An asparagine sits beside a run of nonpolar side chains on a helix of bacterial integration host factor subunit alpha, the target of this three-helix minibinder. All structures and binding outcomes here are computed predictions, with nothing measured in an experiment.

Target sequence: MALTKTELTERLAERTMLDNKAAHEALENILEIMKVTLESGEDVMISGFGKFCVNEKKARKGRNPATGSSMTLPKRRVVTFKCAGKLRDRINGAEQC

Starting binder: ESEKERMFRASRDRATRGIKNMMKYTEEEGLLSPERAEIYLNGLKSLEKAKSVADVLQAFLKVVKDLMA

A model of the two together, with the target as the first chain:
């Protein structure tokens, strides 16, 4: 089962002692500011959590799935996530001092 | 006006409204202690000094983080 935005809102409200409306607004603002940052081509760093990196992928040859003929796939930007070392260690069951 | 400048202003305005709304909702619930009010006001001051979308994000994240303490 995946953690949903609704569940995040509820946990945020609990932790901050905000009502659900305020917690929802806070979550949406964080997400929107992150999206704007990535849209501009800049990385998003969240200390202790990780880094969302914007990378450009080159145009490359592909195949039209309907016809099988060759086609050029345009260059695009992709977002990758790099875990902070502390988070990676927590996921793997190691805690460091 | 460049696209980056528009994105910066839009982000700062959104974050400013967000903090003001959170403070308003908290006050309406009767939960706005002096300590929590200071957190919101410091966030607004940080946004006034922000010079990039990254500054805006960090200022907003700090408000949320301080509320969880």
């Amino acid at each position: 089962m995946a953690l949903t935005k609704t569940e995040l809102t509820e946990r945020l409200a609990e932790r901050t002692m905000l009502d659900n409306k305020a917690a929802h607004e806070a979550l949406e603002n964080i997400l929107e500011i992150m999206k704007v940052t990535l849209e501009s081509g800049e990385d998003v760093m969240i200390s202790g959590f990780g880094k969302f990196c914007v990378n450009e992928k080159k145009a490359r040859k592909g195949r039209n799935p309907a016809t099988g003929s060759s086609m050029t796939l345009p260059k695009r930007r992709v977002v990758t996530f790099k875990c902070a070392g502390k988070l990676r260690d927590r996921i793997n069951g190691a805690e460091q001092c | 006006e460049s696209e980056k400048e528009r994105m910066f202003r839009a982000s700062r305005d959104r974050a400013t409204r967000g903090i003001k709304n959170m403070m308003k909702y908290t006050e309406e619930e009767g939960l706005l202690s002096p300590e929590r009010a200071e957190i919101y006001l410091n966030g607004l001051k940080s946004l006034e000094k922000a010079k990039s979308v990254a500054d805006v994000l960090q200022a907003f994240l700090k408000v949320v983080k301080d509320l969880m303490a």

Each round changes the parent, the best binder so far.

Round 1. Binder Tyr25 touches target Lys21 and Ala22 and hydrogen-bonds to Glu25, while binder Leu67 and Met68 cover target Arg15, Thr16 and Leu18. What follows from Tyr25 to Leu, Leu67 to His and Met68 to Tyr?

Prediction: The modelled interaction gets much weaker, with no reliable placement of the binder. The changes cannot be judged separately.

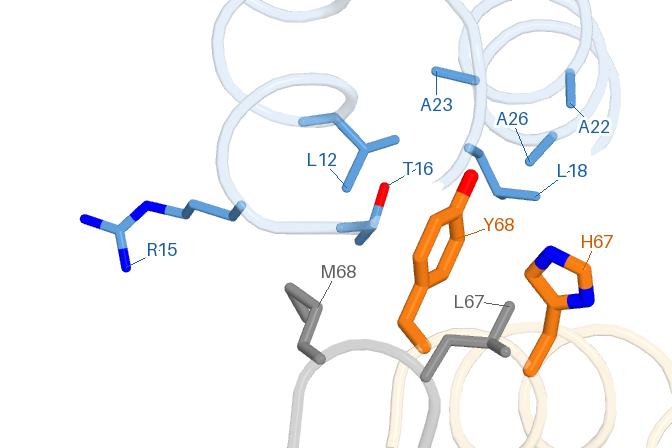
Met68 to Tyr and Leu67 to His near target Arg15, Thr16 and Leu18, with old side chains gray, new ones orange and target residues blue. Dashes in these pictures mark polar contacts in a single prediction; the text follows the consensus of the predictions, so the two can differ.

Round 2. In the binder, first-helix Glu29 lies near the like-charged target Asp19, and third-helix Phe60 rests on target Ala26, Asn29 and Ile30. What about Glu29 to Ser and Phe60 to Tyr?

Prediction: Predicted affinity increases, and this becomes the parent. Tyr60 adds a hydrogen bond to target Asn29 and reaches Ile33, while binder Ser29 makes no lasting contact. The new hydroxyl, relief of charge repulsion or both may help.

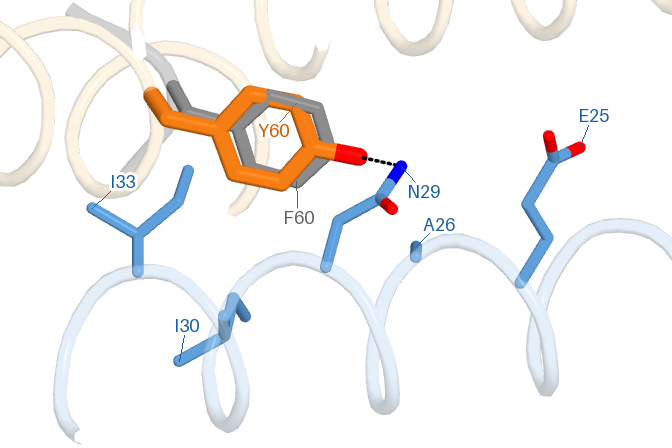
Phe60 to Tyr beside target Ala26, Asn29, Ile30 and Ile33.

Round 3. Near the binder's end, Met68 lies against target Arg15 and Thr16. How does Met68 to Leu fare?

Prediction: The change is predicted to weaken binding. Leucine keeps both partners and adds target Leu12, so the contacts do not explain the loss.

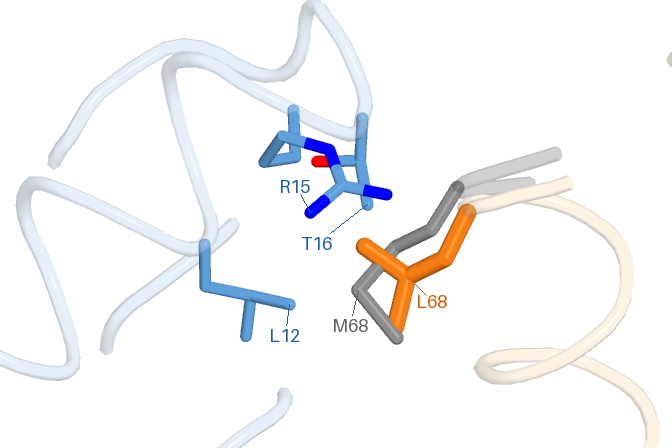
Met68 to Leu beside target Leu12, Arg15 and Thr16.

Round 4. Binder Tyr60 spans target Ala26, Asn29, Ile30 and Ile33. What does Tyr60 to Val do?

Prediction: Predicted affinity decreases sharply. Valine reaches only the isoleucines, and binder Arg14 also loses hold of target Asn29. The short side chain probably leaves this surface underfilled.

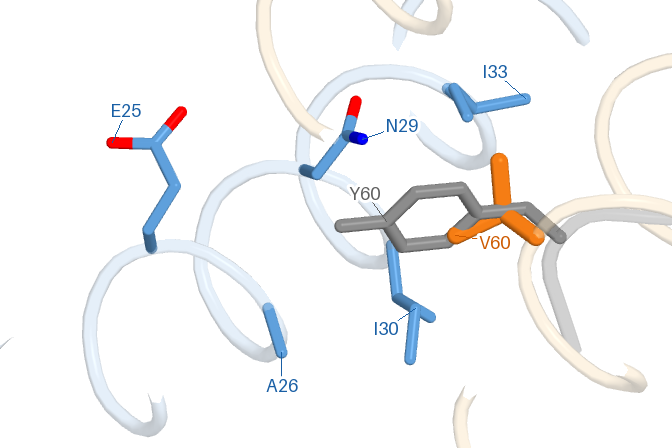
Tyr60 to Val beside target Asn29, Ile30 and Ile33.

Round 5. Binder Tyr60 hydrogen-bonds to target Asn29, and binder Met68 meets target Arg15 and Thr16. What happens with Tyr60 to Phe and Met68 to Leu?

Prediction: The modelled interaction gets weaker. Phenylalanine loses the hydrogen bond and contact with target Ile33, but Leu68 was unfavorable alone, so the hydroxyl's contribution remains uncertain.

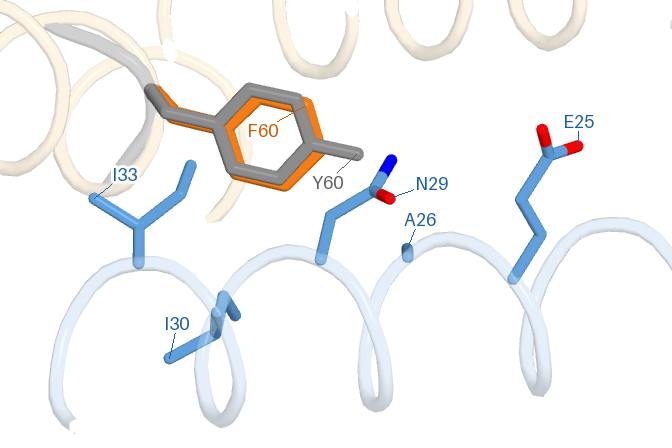
Tyr60 to Phe near target Ala26, Asn29 and Ile30.

Round 6. Leu61, on the binder's third helix, touches target Ile30. What comes of Leu61 to Val?

Prediction: This is expected to reduce affinity. Valine still meets Ile30, but nearby binder residues lose contacts with target Ile33, Val36 and Val44, suggesting that the helix settles differently.

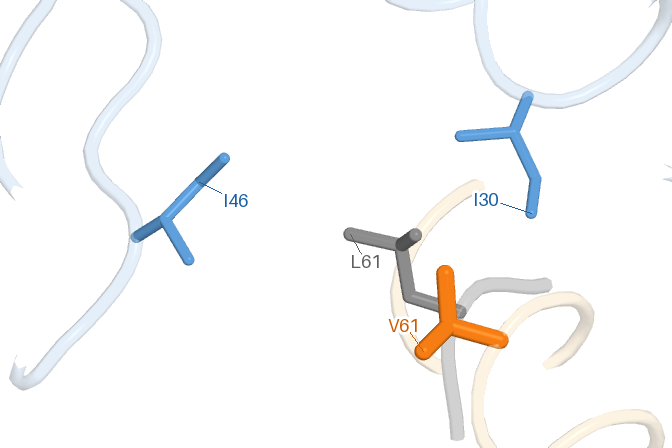
Leu61 to Val beside target Ile30 and Ile46.

Round 7. Binder Arg14 and Tyr60 both hydrogen-bond to target Asn29, and binder Leu67 touches target Thr16. What about Arg14 to Lys, Tyr60 to Lys and Leu67 to Val?

Prediction: Together they are predicted to weaken binding greatly, and no dependable complex emerges. A charge beside target Ile30 is one possible cause.

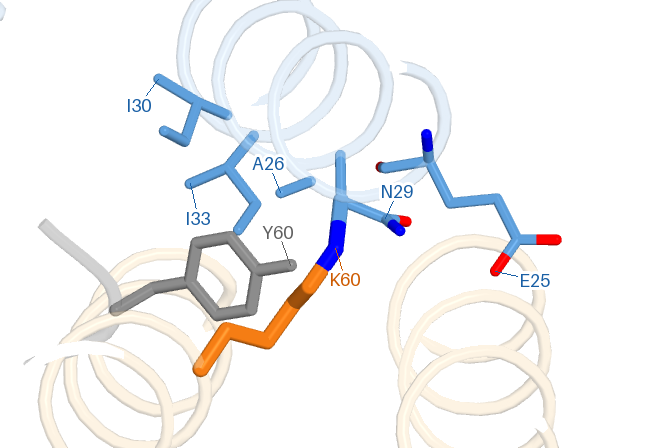
Tyr60 to Lys near target Asn29, Ile30 and Ile33.

Round 8. Early in the binder's third helix, Val53 sits against target Val36 and Thr37. How does Val53 to Ile fare?

Prediction: The change is expected to enhance affinity and is carried forward. Isoleucine keeps the same partners, and its extra carbon may fill the space between them more snugly.

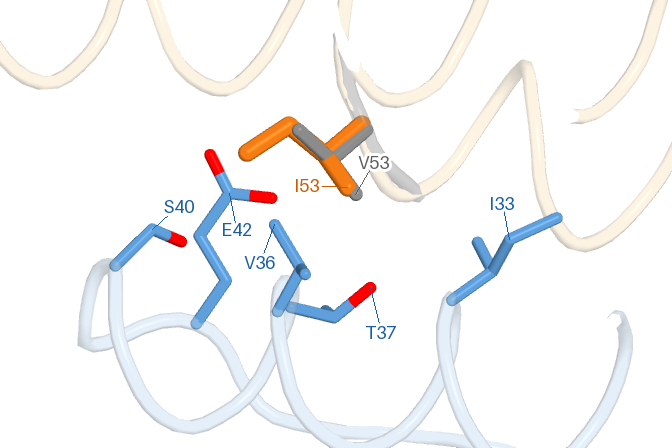
Val53 to Ile beside target Val36 and Thr37.

Round 9. One turn along, binder Leu57 nestles among target Ile33, Met34 and Val44. What does Leu57 to Lys do?

Prediction: Predicted affinity drops steeply, and the binder's position becomes uncertain. These nonpolar neighbors probably cannot compensate a charged group for leaving water.

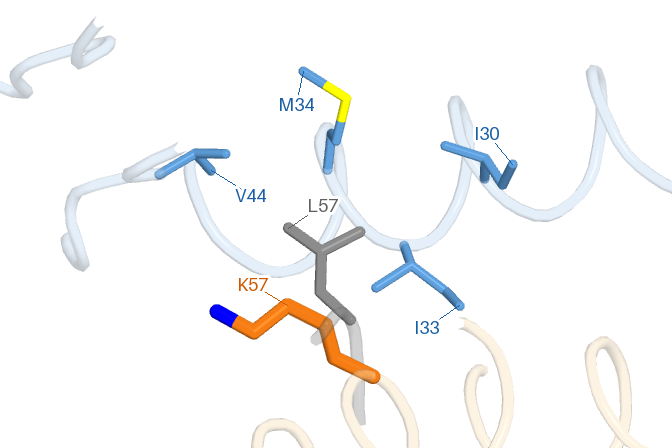
Leu57 to Lys among target Ile33, Met34 and Val44.

Round 10. Arg36, on the binder's second helix, hydrogen-bonds to the backbone of target Thr16. Binder Leu67 also touches Thr16, and binder Tyr60 meets target Asn29 and Ile30. What follows from Arg36 to Tyr, Tyr60 to Ile and Leu67 to Met?

Prediction: Modelled binding weakens. Tyr36 bonds to the backbone of target Met17, and Met67 reaches target Leu18. Ile60 stays in contact but cannot replace tyrosine's hydrogen bond, which may contribute.

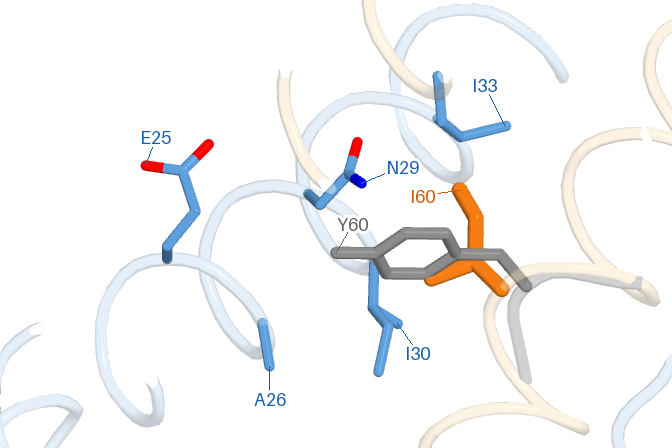
Tyr60 to Ile beside target Asn29, Ile30 and Ile33.

Round 11. Binder Gln58 hydrogen-bonds to the backbone of target Met45, while binder Tyr60 and Leu61 share target Ile30. What about Gln58 to Tyr, Tyr60 to Arg and Leu61 to Tyr?

Prediction: The set is expected to reduce affinity greatly and yields no trustworthy arrangement. Added charge and bulk around Ile30 may be hard to accommodate.

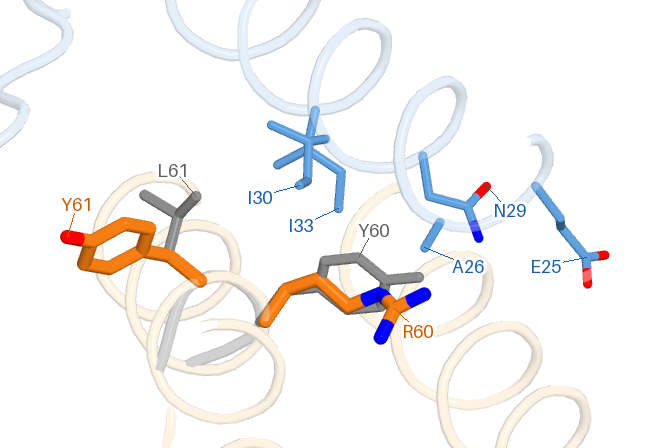
Tyr60 to Arg and Leu61 to Tyr, overlaid on the earlier design's pose, near target Asn29 and Ile30.

Round 12. Ala37, on the binder's second helix, has no regular target partner. What does Ala37 to Arg do?

Prediction: Predicted affinity is essentially unchanged, and the parent stays. Arginine finds no partner either, probably because it lies away from the interface.

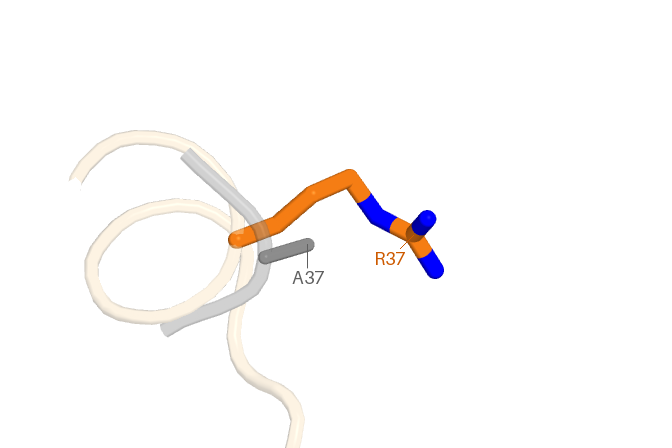
Ala37 to Arg, with no target residue near enough to draw.

Round 13. Met7, on the binder's first helix, covers target Val36, Glu39 and Ser40, and binder Leu57 meets target Ile33, Met34 and Val44. What happens with Met7 to Tyr and Leu57 to Ala?

Prediction: The modelled interaction gets far weaker, without a convincing bound structure. Alanine may leave a hollow, or tyrosine may crowd its neighbors.

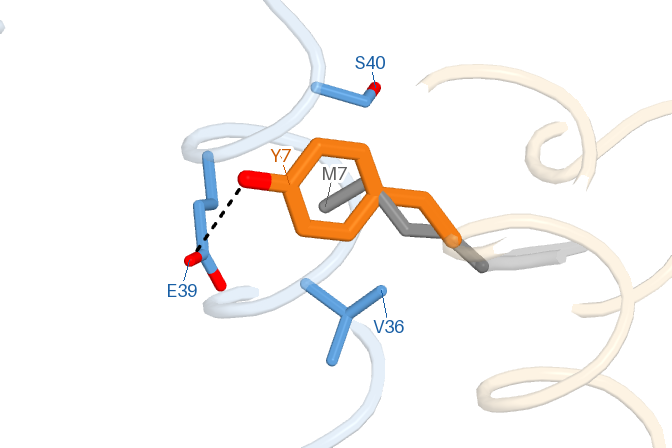
Met7 to Tyr beside target Val36, Glu39 and Ser40.

Round 14. From the binder's first helix, Arg14 hydrogen-bonds to target Asn29 and lies along Glu32. How does Arg14 to Asn fare?

Prediction: A large decrease in affinity is predicted. The new side chain only grazes Asn29, and likely lacks the reach and positive charge that suit this partly acidic surface.

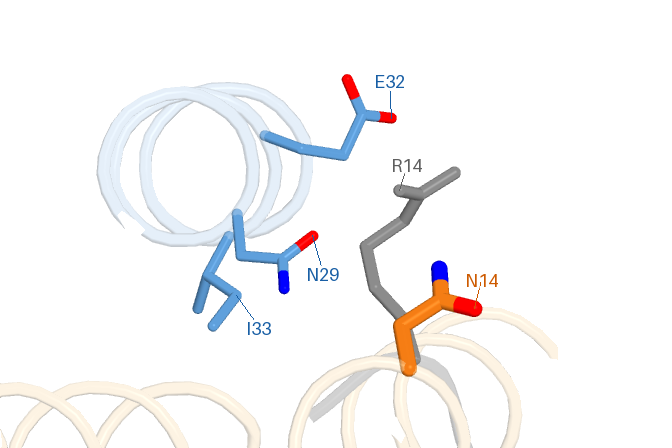
Arg14 to Asn beside target Asn29, Glu32 and Ile33.

Round 15. Binder Tyr25 now rests on target Ala22, while the binder's loop residue Ser33 and third-helix Lys65 lack lasting contacts. What about Tyr25 to Ala, Ser33 to Thr and Lys65 to Arg?

Prediction: The combination is predicted to strengthen binding and becomes the parent. Arg65 hydrogen-bonds to the backbone of target Ser47, Ala25 skims target Asp19 and Ala22, and Thr33 stays free. The new bond may help, though no change is isolated.

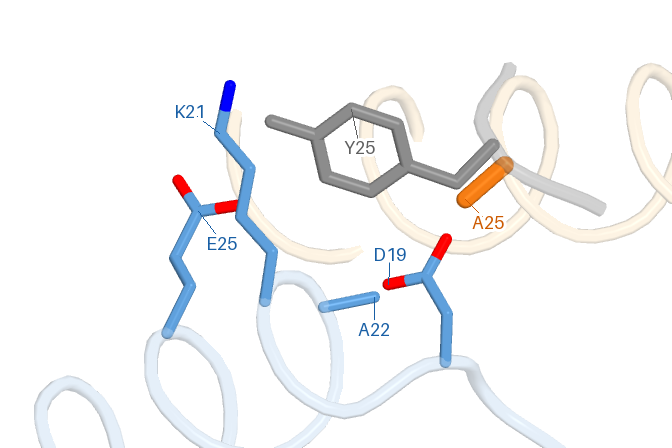
Tyr25 to Ala near target Asp19, Lys21, Ala22 and Glu25.

Round 16. Binder Arg14 still engages target Asn29 and Glu32. What comes of Arg14 to Pro?

Prediction: Modelled binding becomes much weaker. Proline scarcely reaches Asn29, as with asparagine, so losing arginine's contacts is a likely cause. Proline may also distort the helix.

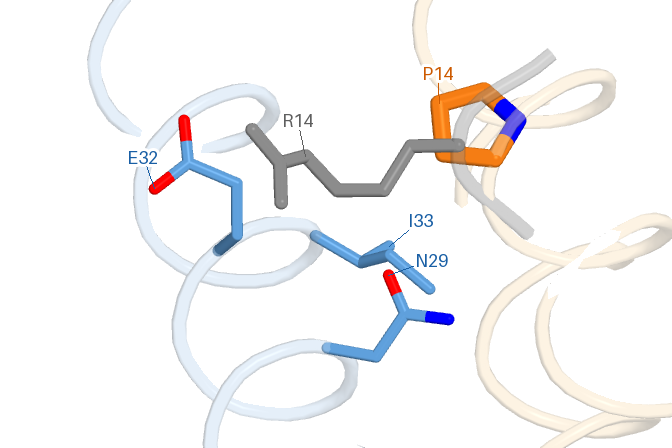
Arg14 to Pro near target Asn29 and Glu32.

Round 17. Gly18, in the binder's first helix, brushes target Asn29, and binder Leu57 contacts target Ile33, Met34 and Val44. What follows from Gly18 to Ala and Leu57 to Glu?

Prediction: Expected affinity falls sharply. Ala18 settles against Asn29, while Glu57 loses Met34. Burying a charge is the plausible cost, although alanine's share is unknown.

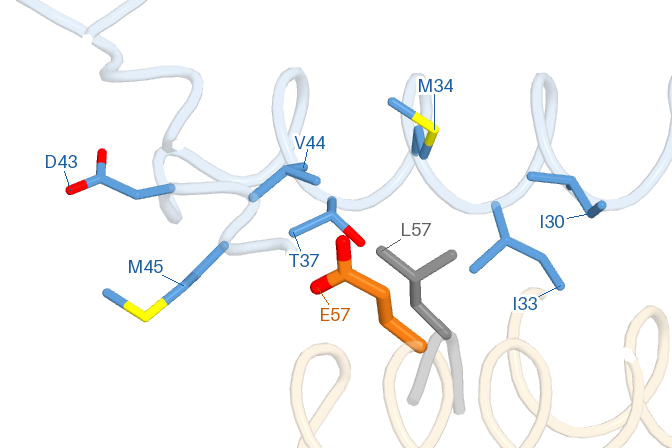
Leu57 to Glu among target Ile33, Met34 and Val44.

Round 18. Binder Leu57 occupies that same nonpolar patch, and binder Leu67 touches target Thr16. What about Leu57 to Lys with Leu67 to Met?

Prediction: The pair is predicted to weaken binding severely. Met67 keeps Thr16, but Lys57 retains only target Ile33. Given its effect alone, lysine is the likelier cause.

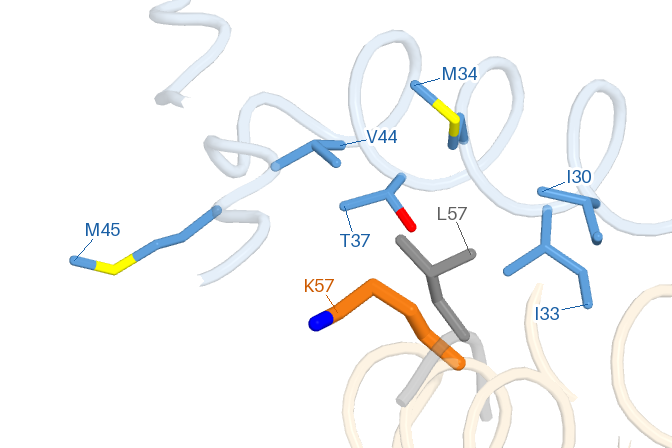
Leu57 to Lys near target Ile33, Met34 and Val44.

Round 19. Hydrogen bonds link binder Ala54's backbone to target Glu42, binder Gln58 to target Met45's backbone, and binder Tyr60 to target Asn29. What happens with Ala54 to Leu, Gln58 to Tyr and Tyr60 to Leu?

Prediction: Predicted affinity decreases. Leu54 touches target Thr37, Tyr58 keeps the Met45 bond, and Leu60 meets target Asn29 and Ile30. The lost bonds to Glu42 and Asn29 may contribute.

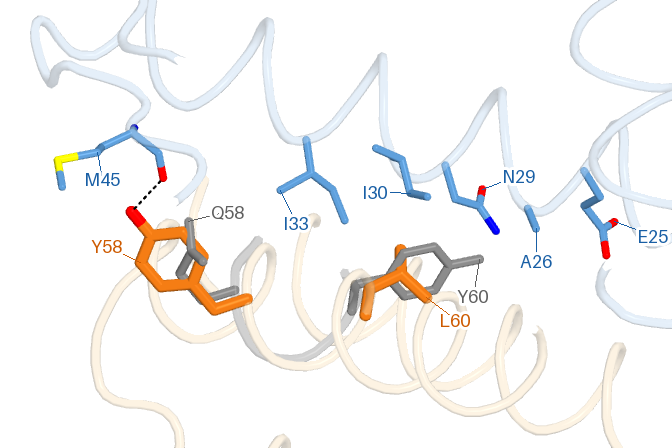
Tyr60 to Leu and Gln58 to Tyr near target Asn29, Ile30 and Met45.

The best design overall comes from round 15, with far stronger predicted binding than the start and a confidently modelled interface. It carries Tyr25 to Ala, Glu29 to Ser, Ser33 to Thr, Val53 to Ile, Phe60 to Tyr and Lys65 to Arg.

Final binder: ESEKERMFRASRDRATRGIKNMMKATEESGLLTPERAEIYLNGLKSLEKAKSIADVLQAYLKVVRDLMA

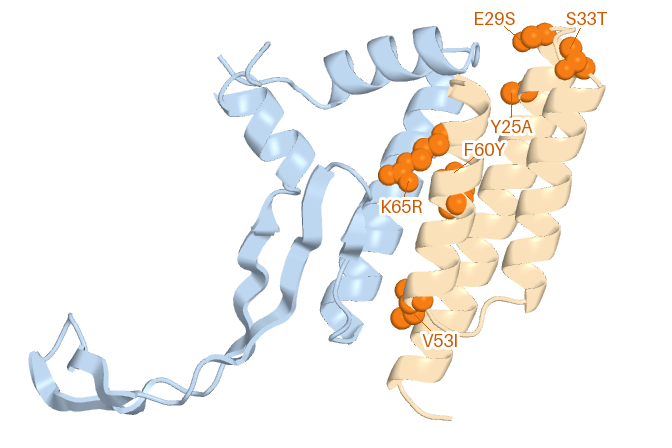
The final complex, with the target pale blue, the binder pale orange and side chains that differ from the start as orange spheres.

The predictions favor a binder whose third helix presents a closely fitted nonpolar face: Ile53 against target Val36 and Thr37, Leu57 among target Ile33, Met34 and Val44, Leu61 on target Ile30, and Met68 along target Arg15 and Thr16. Around target Asn29, they favor large side chains that both pack and hydrogen-bond, namely binder Arg14 and Tyr60. Small neutral residues at binder positions 25 and 29 and arginine at 65 are supported only in combination with other changes.

They disfavor charge at binder position 57, asparagine or proline at 14, valine at 60 or 61, and leucine at 68. Charge at 60 also looks risky, though it never appears alone.